# Antibody design against rat C-type lectin domain family 2 member D5

The target is the C-type lectin domain of rat C-type lectin domain family 2 member D5.

Target sequence: VGNKCFYFNEIPSNWTLSQTLCKEQGAELARFDTEEELNFLRRYKGSSGYWFGLHRESSAHPWKWTDNTEYNNSVSIGGDEKHGFLSDNGFSSGRGYIVRKSICRKPNSY

Starting antibody Fv, with each chain numbered sequentially: VH: QVQLQESGPGLVKPSETLSLTCTVSGYSIANLSYWNWIRQPFGKGLEWMGYILTKSVTEFNPSLKNRVTISRDTSKNQFSLKLSSVTAADTAVYYCARMNYGSEDNYWGQGTTVTVSS VL: DIQMTQSPSSLSASVGDRVTITCRASQDLEKYLNWYQQKPGKAPKLLIYYTDKLVSGVPSRFSGSGSGTDYTFTISSLQPEDIATYFCQQYATQLLTFGGGTKLEIK

The two are predicted to dock like this:
Amino acid sequence: VGNKCFYFNEIPSNWTLSQTLCKEQGAELARFDTEEELNFLRRYKGSSGYWFGLHRESSAHPWKWTDNTEYNNSVSIGGDEKHGFLSDNGFSSGRGYIVRKSICRKPNSY
Amino acid sequence: QVQLQESGPGLVKPSETLSLTCTVSGYSIANLSYWNWIRQPFGKGLEWMGYILTKSVTEFNPSLKNRVTISRDTSKNQFSLKLSSVTAADTAVYYCARMNYGSEDNYWGQGTTVTVSS
Amino acid sequence: DIQMTQSPSSLSASVGDRVTITCRASQDLEKYLNWYQQKPGKAPKLLIYYTDKLVSGVPSRFSGSGSGTDYTFTISSLQPEDIATYFCQQYATQLLTFGGGTKLEIK
Repeated sequence: VGNKCFYFNEIPSNWTLSQTLCKEQGAELARFDTEEELNFLRRYKGSSGYWFGLHRESSAHPWKWTDNTEYNNSVSIGGDEKHGFLSDNGFSSGRGYIVRKSICRKPNSY
Repeated sequence: QVQLQESGPGLVKPSETLSLTCTVSGYSIANLSYWNWIRQPFGKGLEWMGYILTKSVTEFNPSLKNRVTISRDTSKNQFSLKLSSVTAADTAVYYCARMNYGSEDNYWGQGTTVTVSS
Repeated sequence: DIQMTQSPSSLSASVGDRVTITCRASQDLEKYLNWYQQKPGKAPKLLIYYTDKLVSGVPSRFSGSGSGTDYTFTISSLQPEDIATYFCQQYATQLLTFGGGTKLEIK
């Protein structure tokens, strides 16, 4: 999408292992910088949910990206769980132990 | 087209290490996939033992935690199980399997019987 | 890890009967549950994945349903070739677990 390098991991893993697998490819669990990126990835993904790079310590704590920068809440996140996944309905939260497919993103470089 | 075949000794003495190999054909084990070992004591249910996903990513059944090692050899297209300090309770049929979660792609070997006996 | 309780442990039924097997999980599986058939001396064979999706080539008399912690496997009209042991298996977590199995016999 654009000149971003998004990578779909079709092998389901829990949230923590998904981040490890992304890092093995020189990537991180995805963050989405623009609405265009999000809309493209929502149309491209299959019918199942995909982990992406949001997590929090509890439902009472702010959401953070994998680099621990705070999420600005530009898209609401459904549910009361601690890890973000992309569903057909937008951003949802899920139990981190659940295995899901995932989306990785390489940093923009060069 | 994907085929898995277990091989190894059928008889192992107590306190020794059980060692099995799964040979894969029709698919490269270097591809990202879950390569599993499952066992079944005679007349009993199935027990998942663990998997290897990458060279360094493995997961094991906590009930077997300190006794199980799973490794792979991509040059031979094989992955292997070692189970240390065996007892008669480890007598079972051992299966290797490729399991892709959330899909119908599910491949098992024929199974190999391992007996632990003096 | 997730405990799986499968019932009944054994079952006898007549050809043509409706057969029902259940699995209960200790935690919500979000429908990440498989059903396997195992004939004597053979490896398990996947019949149903993701609670209710039939593997290609599996007869339509086999079905699955459920959600949360409670799941059901049904054979709508039992056939002689359905003699086997049936297992549920959760794949909601990295630590896979199987149910204890149900031996199915024909009367």

All structures and binding outcomes here come from prediction, and none from measurement.

## The light chain and the target's Ile98 loop

The first design combines light-chain p.Tyr32Gln and p.Ala92Leu. Tyr32 rests against target Ile98, while Ala92 shares a backbone hydrogen bond with target Val99. The pair is worth a look because it leaves predicted binding about level, so the starting antibody remains the reference, the best design so far. Gln32 only grazes Ile98 and Val99, whereas Leu92 keeps the backbone bond and adds contact with Ile98. Packing lost at one position may be recovered at the other.

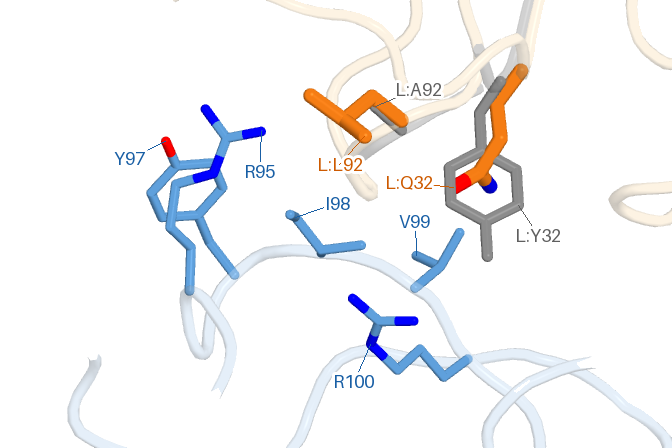
Light-chain p.Tyr32Gln and p.Ala92Leu beside target Ile98 and Val99, with old side chains gray, new ones orange and target residues blue. These views use one predicted model apiece and draw its polar contacts as dashes; some don't hold up in repeat predictions, and the text doesn't count them.

Next, light-chain p.Tyr32Arg alone replaces the ring lying against target Ile98. The predicted outcome is better binding, and this becomes the reference. Arg32 keeps the Ile98 contact and hydrogen-bonds to the backbone of target Val99. Its long chain probably supplies both packing and reach, enough to outweigh the like charge of nearby target Arg100.

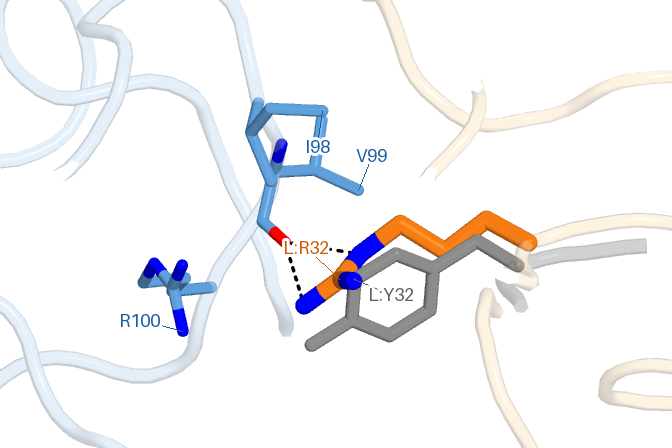
Light-chain p.Tyr32Arg with target Ile98, Val99 and Arg100.

## The heavy chain at the helix, and light-chain Gln94

Heavy-chain p.Val57Ile enlarges a CDR-H2 residue touching Leu17 on the target's helix. Against the reference, it is predicted to bind about equally, and it is not kept. Ile57 meets the same leucine, and its extra carbon finds no new partner.

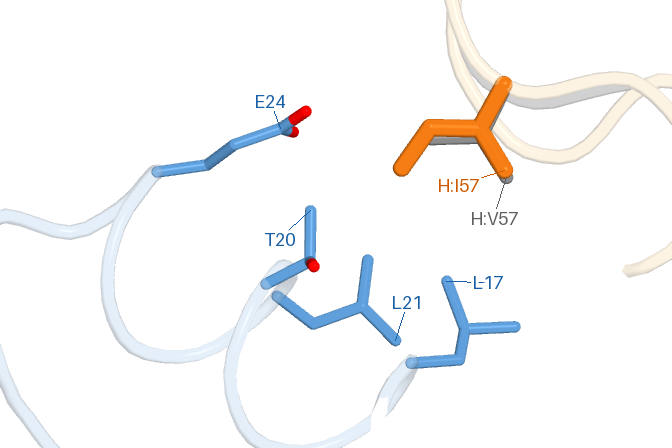
Heavy-chain p.Val57Ile near target Leu17 and Leu21.

Heavy-chain p.Thr54Lys comes with light-chain p.Gln94Phe. Thr54 skims target Leu21 and Glu24; Gln94, in CDR-L3, lies against target Asn14 and Leu17 and hydrogen-bonds to the Asn14 backbone. The pair merits attention because it impairs predicted binding, and the reference stands. Neither new residue holds a steady target contact, so lysine's charge goes unused despite Glu24 nearby. Either edit could be responsible.

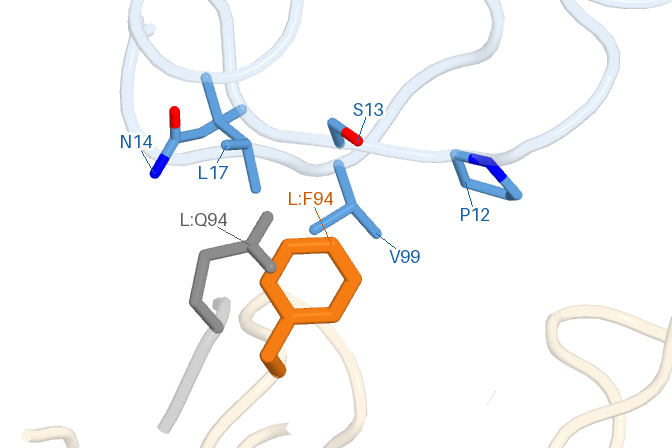
Light-chain p.Gln94Phe near target Asn14, Leu17 and Val99.

Heavy-chain p.Leu53Ile reshapes a side chain nestled against target Leu21. The computed result is a decline in binding, so the edit is dropped. Ile53 makes only glancing contact with Leu17 and Leu21, and heavy-chain Val57 loses its hold on Leu17. Branching closer to the backbone probably fits this hydrophobic patch less well.

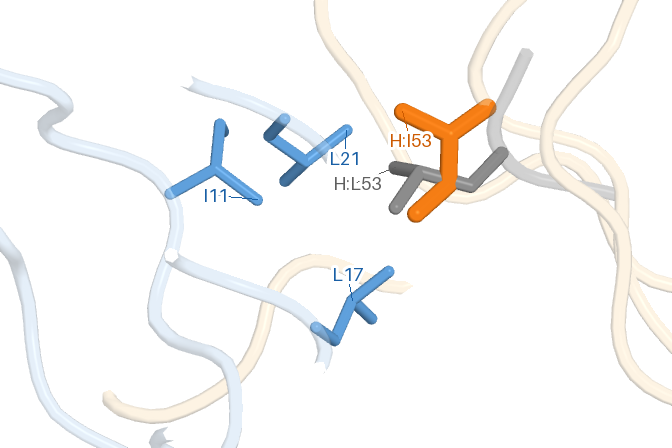
Heavy-chain p.Leu53Ile with target Leu17 and Leu21.

## Polar side chains on both chains

Heavy-chain p.Tyr34Phe is paired with light-chain p.Glu30Lys. Tyr34 lies against target Ile11 and hydrogen-bonds to the backbone of target Pro12. Glu30 touches target Ile98 and forms salt bridges with target Arg95 and Arg100. This design is predicted to be a far poorer binder than the reference and is discarded. The antibody cannot be placed reliably, leaving no contacts to interpret. Losing the tyrosine hydroxyl or putting a positive charge near two arginines could each be costly.

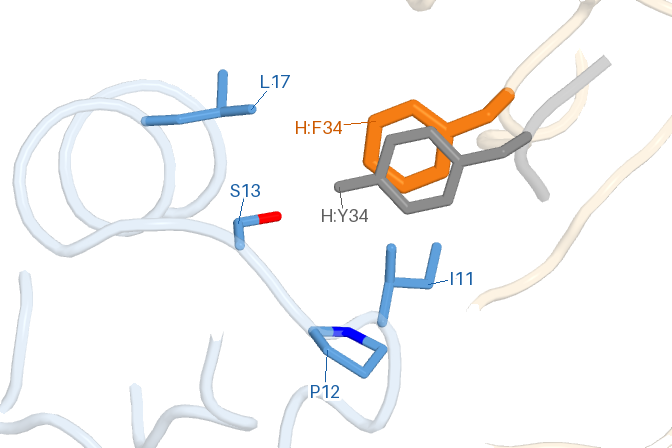
Heavy-chain p.Tyr34Phe near target Ile11, Pro12 and Ser13.

Heavy-chain p.Tyr51Phe accompanies light-chain p.Gln94Lys. Tyr51 just brushes target Leu17, while Gln94 contacts Leu17 and Asn14 and bonds to the latter's backbone. The combination is worth examining because it sharply impairs predicted binding, and it is not kept. Again, no trustworthy binding arrangement emerges. A missing hydroxyl and a new charge arrive together, so their effects cannot be separated.

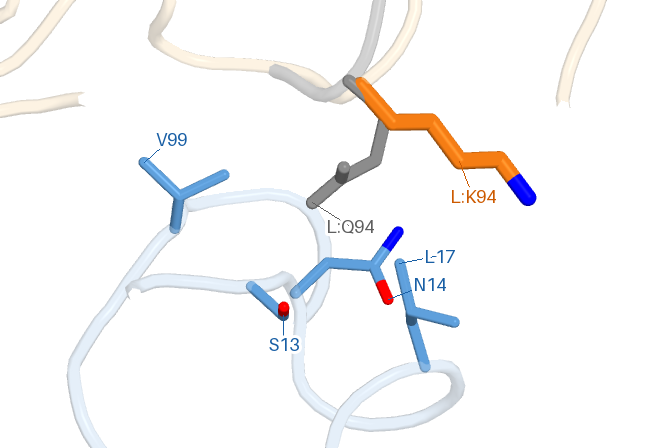
Light-chain p.Gln94Lys near target Asn14, Leu17 and Val99.

The next design makes heavy-chain p.Thr54Arg and light-chain p.Glu30Ile. Thr54 scarcely reaches target Leu21 and Glu24, whereas Glu30 touches target Ile98 and pairs with target Arg95 and Arg100. The predicted outcome is an improvement, and both edits enter the reference.

Arg54 lies along Glu24 and forms a salt bridge with it, while Ile30 keeps only the Ile98 contact. Heavy-chain Leu53 gains target Leu17 and light-chain Gln94 gains target Val99, although light-chain Asp28 loses its bonds to target Arg95 and Tyr97. The new ion pair and hydrophobic packing plausibly outweigh the lost salt bridges, but neither edit can take the credit alone.

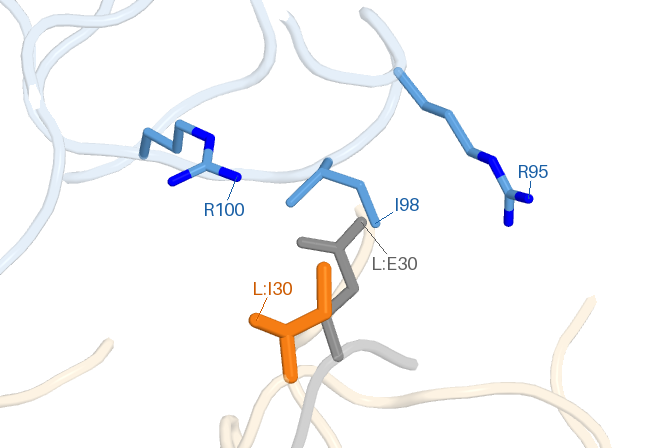
Light-chain p.Glu30Ile with target Arg95, Ile98 and Arg100.

## Heavy-chain CDR-H3 and CDR-H2, with light-chain position 30

Heavy-chain p.Tyr101Trp enlarges the CDR-H3 ring that sits against target Pro12 and Val99. Predicted binding is essentially unchanged from the reference, which stays. Trp101 touches both residues only lightly, suggesting that close packing here contributes little.

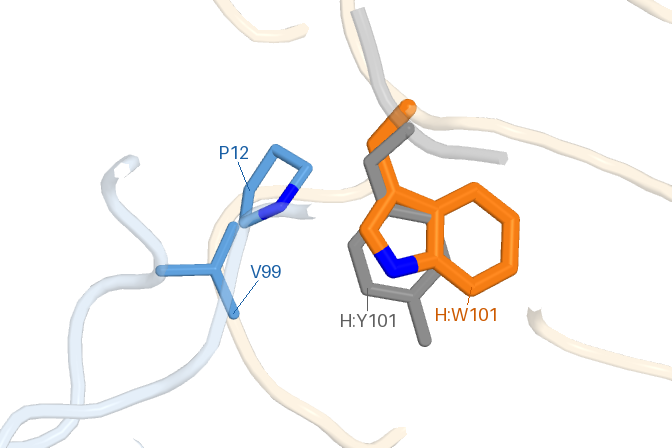
Heavy-chain p.Tyr101Trp with target Pro12 and Val99.

Heavy-chain p.Val57Ile returns in the current reference, where Val57 still contacts target Leu17. It deserves a look because it improves predicted binding, and it is carried forward. Ile57 again touches just Leu17, so the contacts do not explain why a previously neutral edit now helps. The intervening edits may have shifted the fit against the helix.

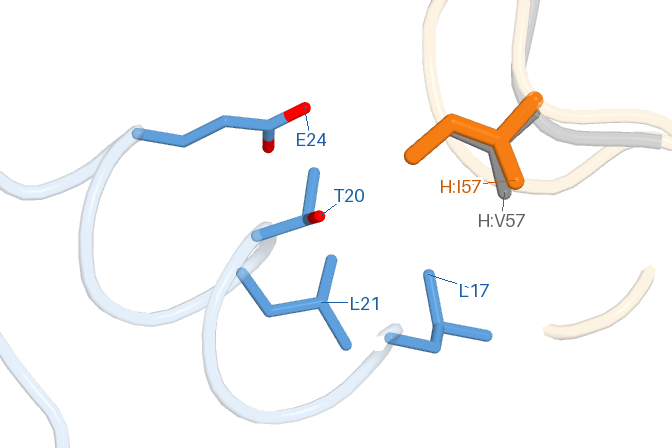
Heavy-chain p.Val57Ile beside target Leu17, Thr20 and Leu21.

Heavy-chain p.Arg54His is combined with the light-chain reversion p.Ile30Glu. Arg54 has its salt bridge to target Glu24, and Ile30 rests against target Ile98. The modelled outcome is weaker binding, and neither edit is retained. His54 offers Glu24 only a hydrogen bond, while Glu30 keeps Ile98 and recovers both salt bridges to target Arg95 and Arg100. Restoring those bridges is not enough, perhaps because exposed ion pairs compete with water, or because the loss at position 54 dominates.

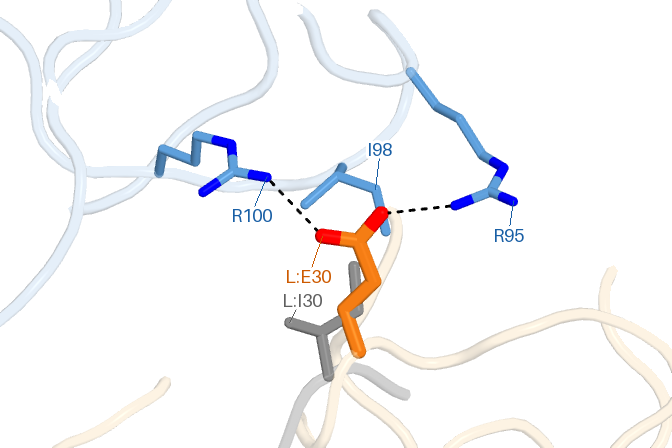
Light-chain p.Ile30Glu with target Arg95, Ile98 and Arg100.

Heavy-chain p.Leu53Tyr replaces the leucine now spanning target Leu17 and Leu21. Against the reference, it is predicted to make a much poorer binder and is set aside. Tyr53 keeps only Leu21, and heavy-chain Leu32 loses target Ile11. Heavy-chain Tyr34 gains a hydrogen bond to target Ser13 and heavy-chain Arg54 reaches Leu21, but these do not compensate. Together with the isoleucine result, this suggests that the site depends on leucine's particular shape.

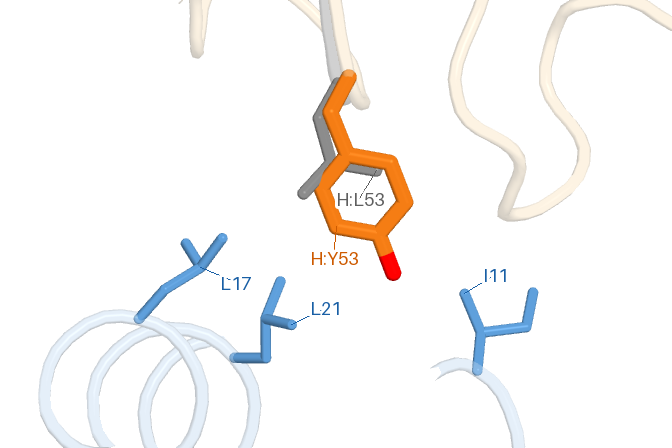
Heavy-chain p.Leu53Tyr with target Ile11, Leu17 and Leu21.

## Light-chain CDR-L2 and CDR-L3

Light-chain p.Asp52Asn neutralizes a CDR-L2 residue with no stable target contact. It is worth noting because it leaves predicted binding about the same, and the reference stays. Asn52 also lacks a partner, so charge here probably matters little.

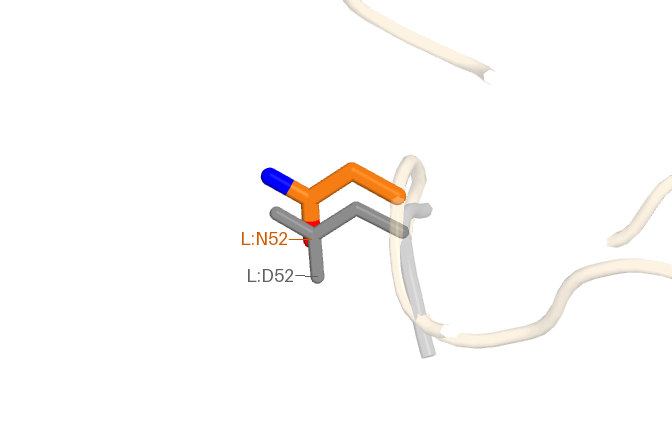
Light-chain p.Asp52Asn, with no target residue close enough to draw.

Light-chain p.Gln94Ser shortens the residue that contacts target Asn14 and Val99 and bonds to the Asn14 backbone. The predicted outcome is a decline, so glutamine stays. Ser94 loses Asn14 and merely grazes Val99, although heavy-chain Tyr34 gains a hydrogen bond to target Ser13. Serine may leave a polar group at the interface without the reach to satisfy it.

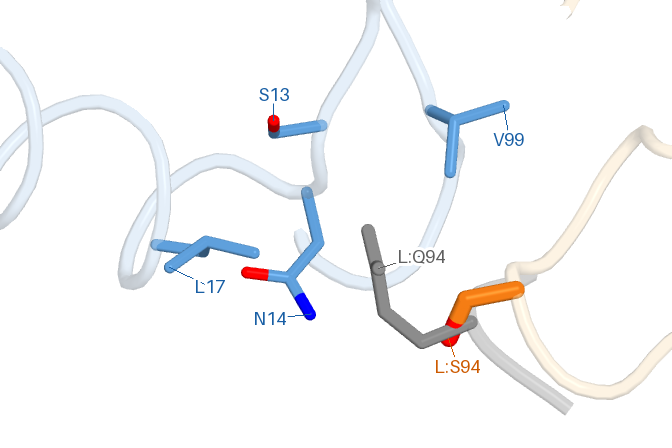
Light-chain p.Gln94Ser near target Asn14 and Val99.

Light-chain p.Gln94Gly removes the side chain that engages target Asn14 and Val99. Against the reference, predicted binding is about unchanged, and the edit is not adopted. Gly94 also loses Asn14 and hardly reaches Val99, so lost contacts alone cannot explain serine's decline. Glycine may compensate through backbone flexibility or by having no polar side chain to accommodate.

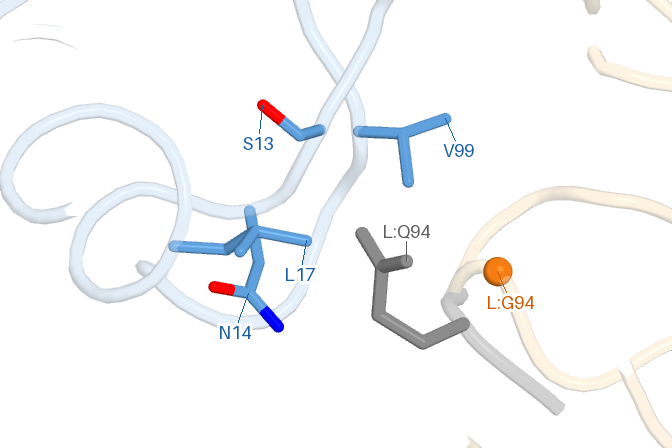
Light-chain p.Gln94Gly near target Asn14 and Val99.

## The complete interface

The best design carries heavy-chain p.Thr54Arg and p.Val57Ile with light-chain p.Glu30Ile and p.Tyr32Arg. It is predicted to bind far better than the starting antibody, with moderate confidence in the modelled interface.

Final sequence: VH: QVQLQESGPGLVKPSETLSLTCTVSGYSIANLSYWNWIRQPFGKGLEWMGYILRKSITEFNPSLKNRVTISRDTSKNQFSLKLSSVTAADTAVYYCARMNYGSEDNYWGQGTTVTVSS VL: DIQMTQSPSSLSASVGDRVTITCRASQDLIKRLNWYQQKPGKAPKLLIYYTDKLVSGVPSRFSGSGSGTDYTFTISSLQPEDIATYFCQQYATQLLTFGGGTKLEIK

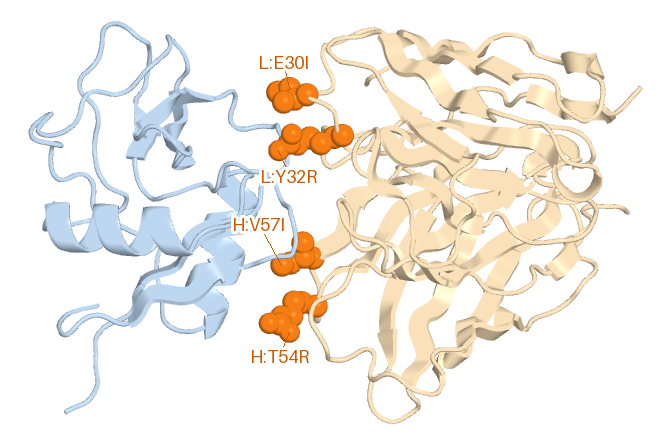
The whole final complex, with the target pale blue, the binder pale orange and side chains differing from the start as orange spheres.

At the target's helix, the predictions favor closely fitting aliphatic side chains: heavy-chain Leu53 across Leu17 and Leu21, and Ile57 against Leu17, though its benefit depends on the background. Beside them, heavy-chain Arg54 supplies a long, positive partner for target Glu24. Heavy-chain Leu32, Tyr34 and Asn100 surround target Ile11, with Tyr34 also bonding to the target's Pro12 backbone.

At the target's Tyr97–Val99 loop, the predictions favor packing combined with backbone hydrogen bonds. Light-chain Ile30 and Arg32 cover Ile98, Arg32 and Ala92 bond to the Val99 backbone, and Tyr91 and Thr93 add packing. Salt bridges to target Arg95 and Arg100 appear dispensable. Light-chain position 94 accepts glutamine or glycine.

The predictions argue against isoleucine or tyrosine at heavy-chain 53 and serine at light-chain 94. Other warnings rest only on paired edits: lysine or histidine at heavy-chain 54, phenylalanine at heavy-chain 34 or 51, lysine at light-chain 30, and phenylalanine or lysine at light-chain 94.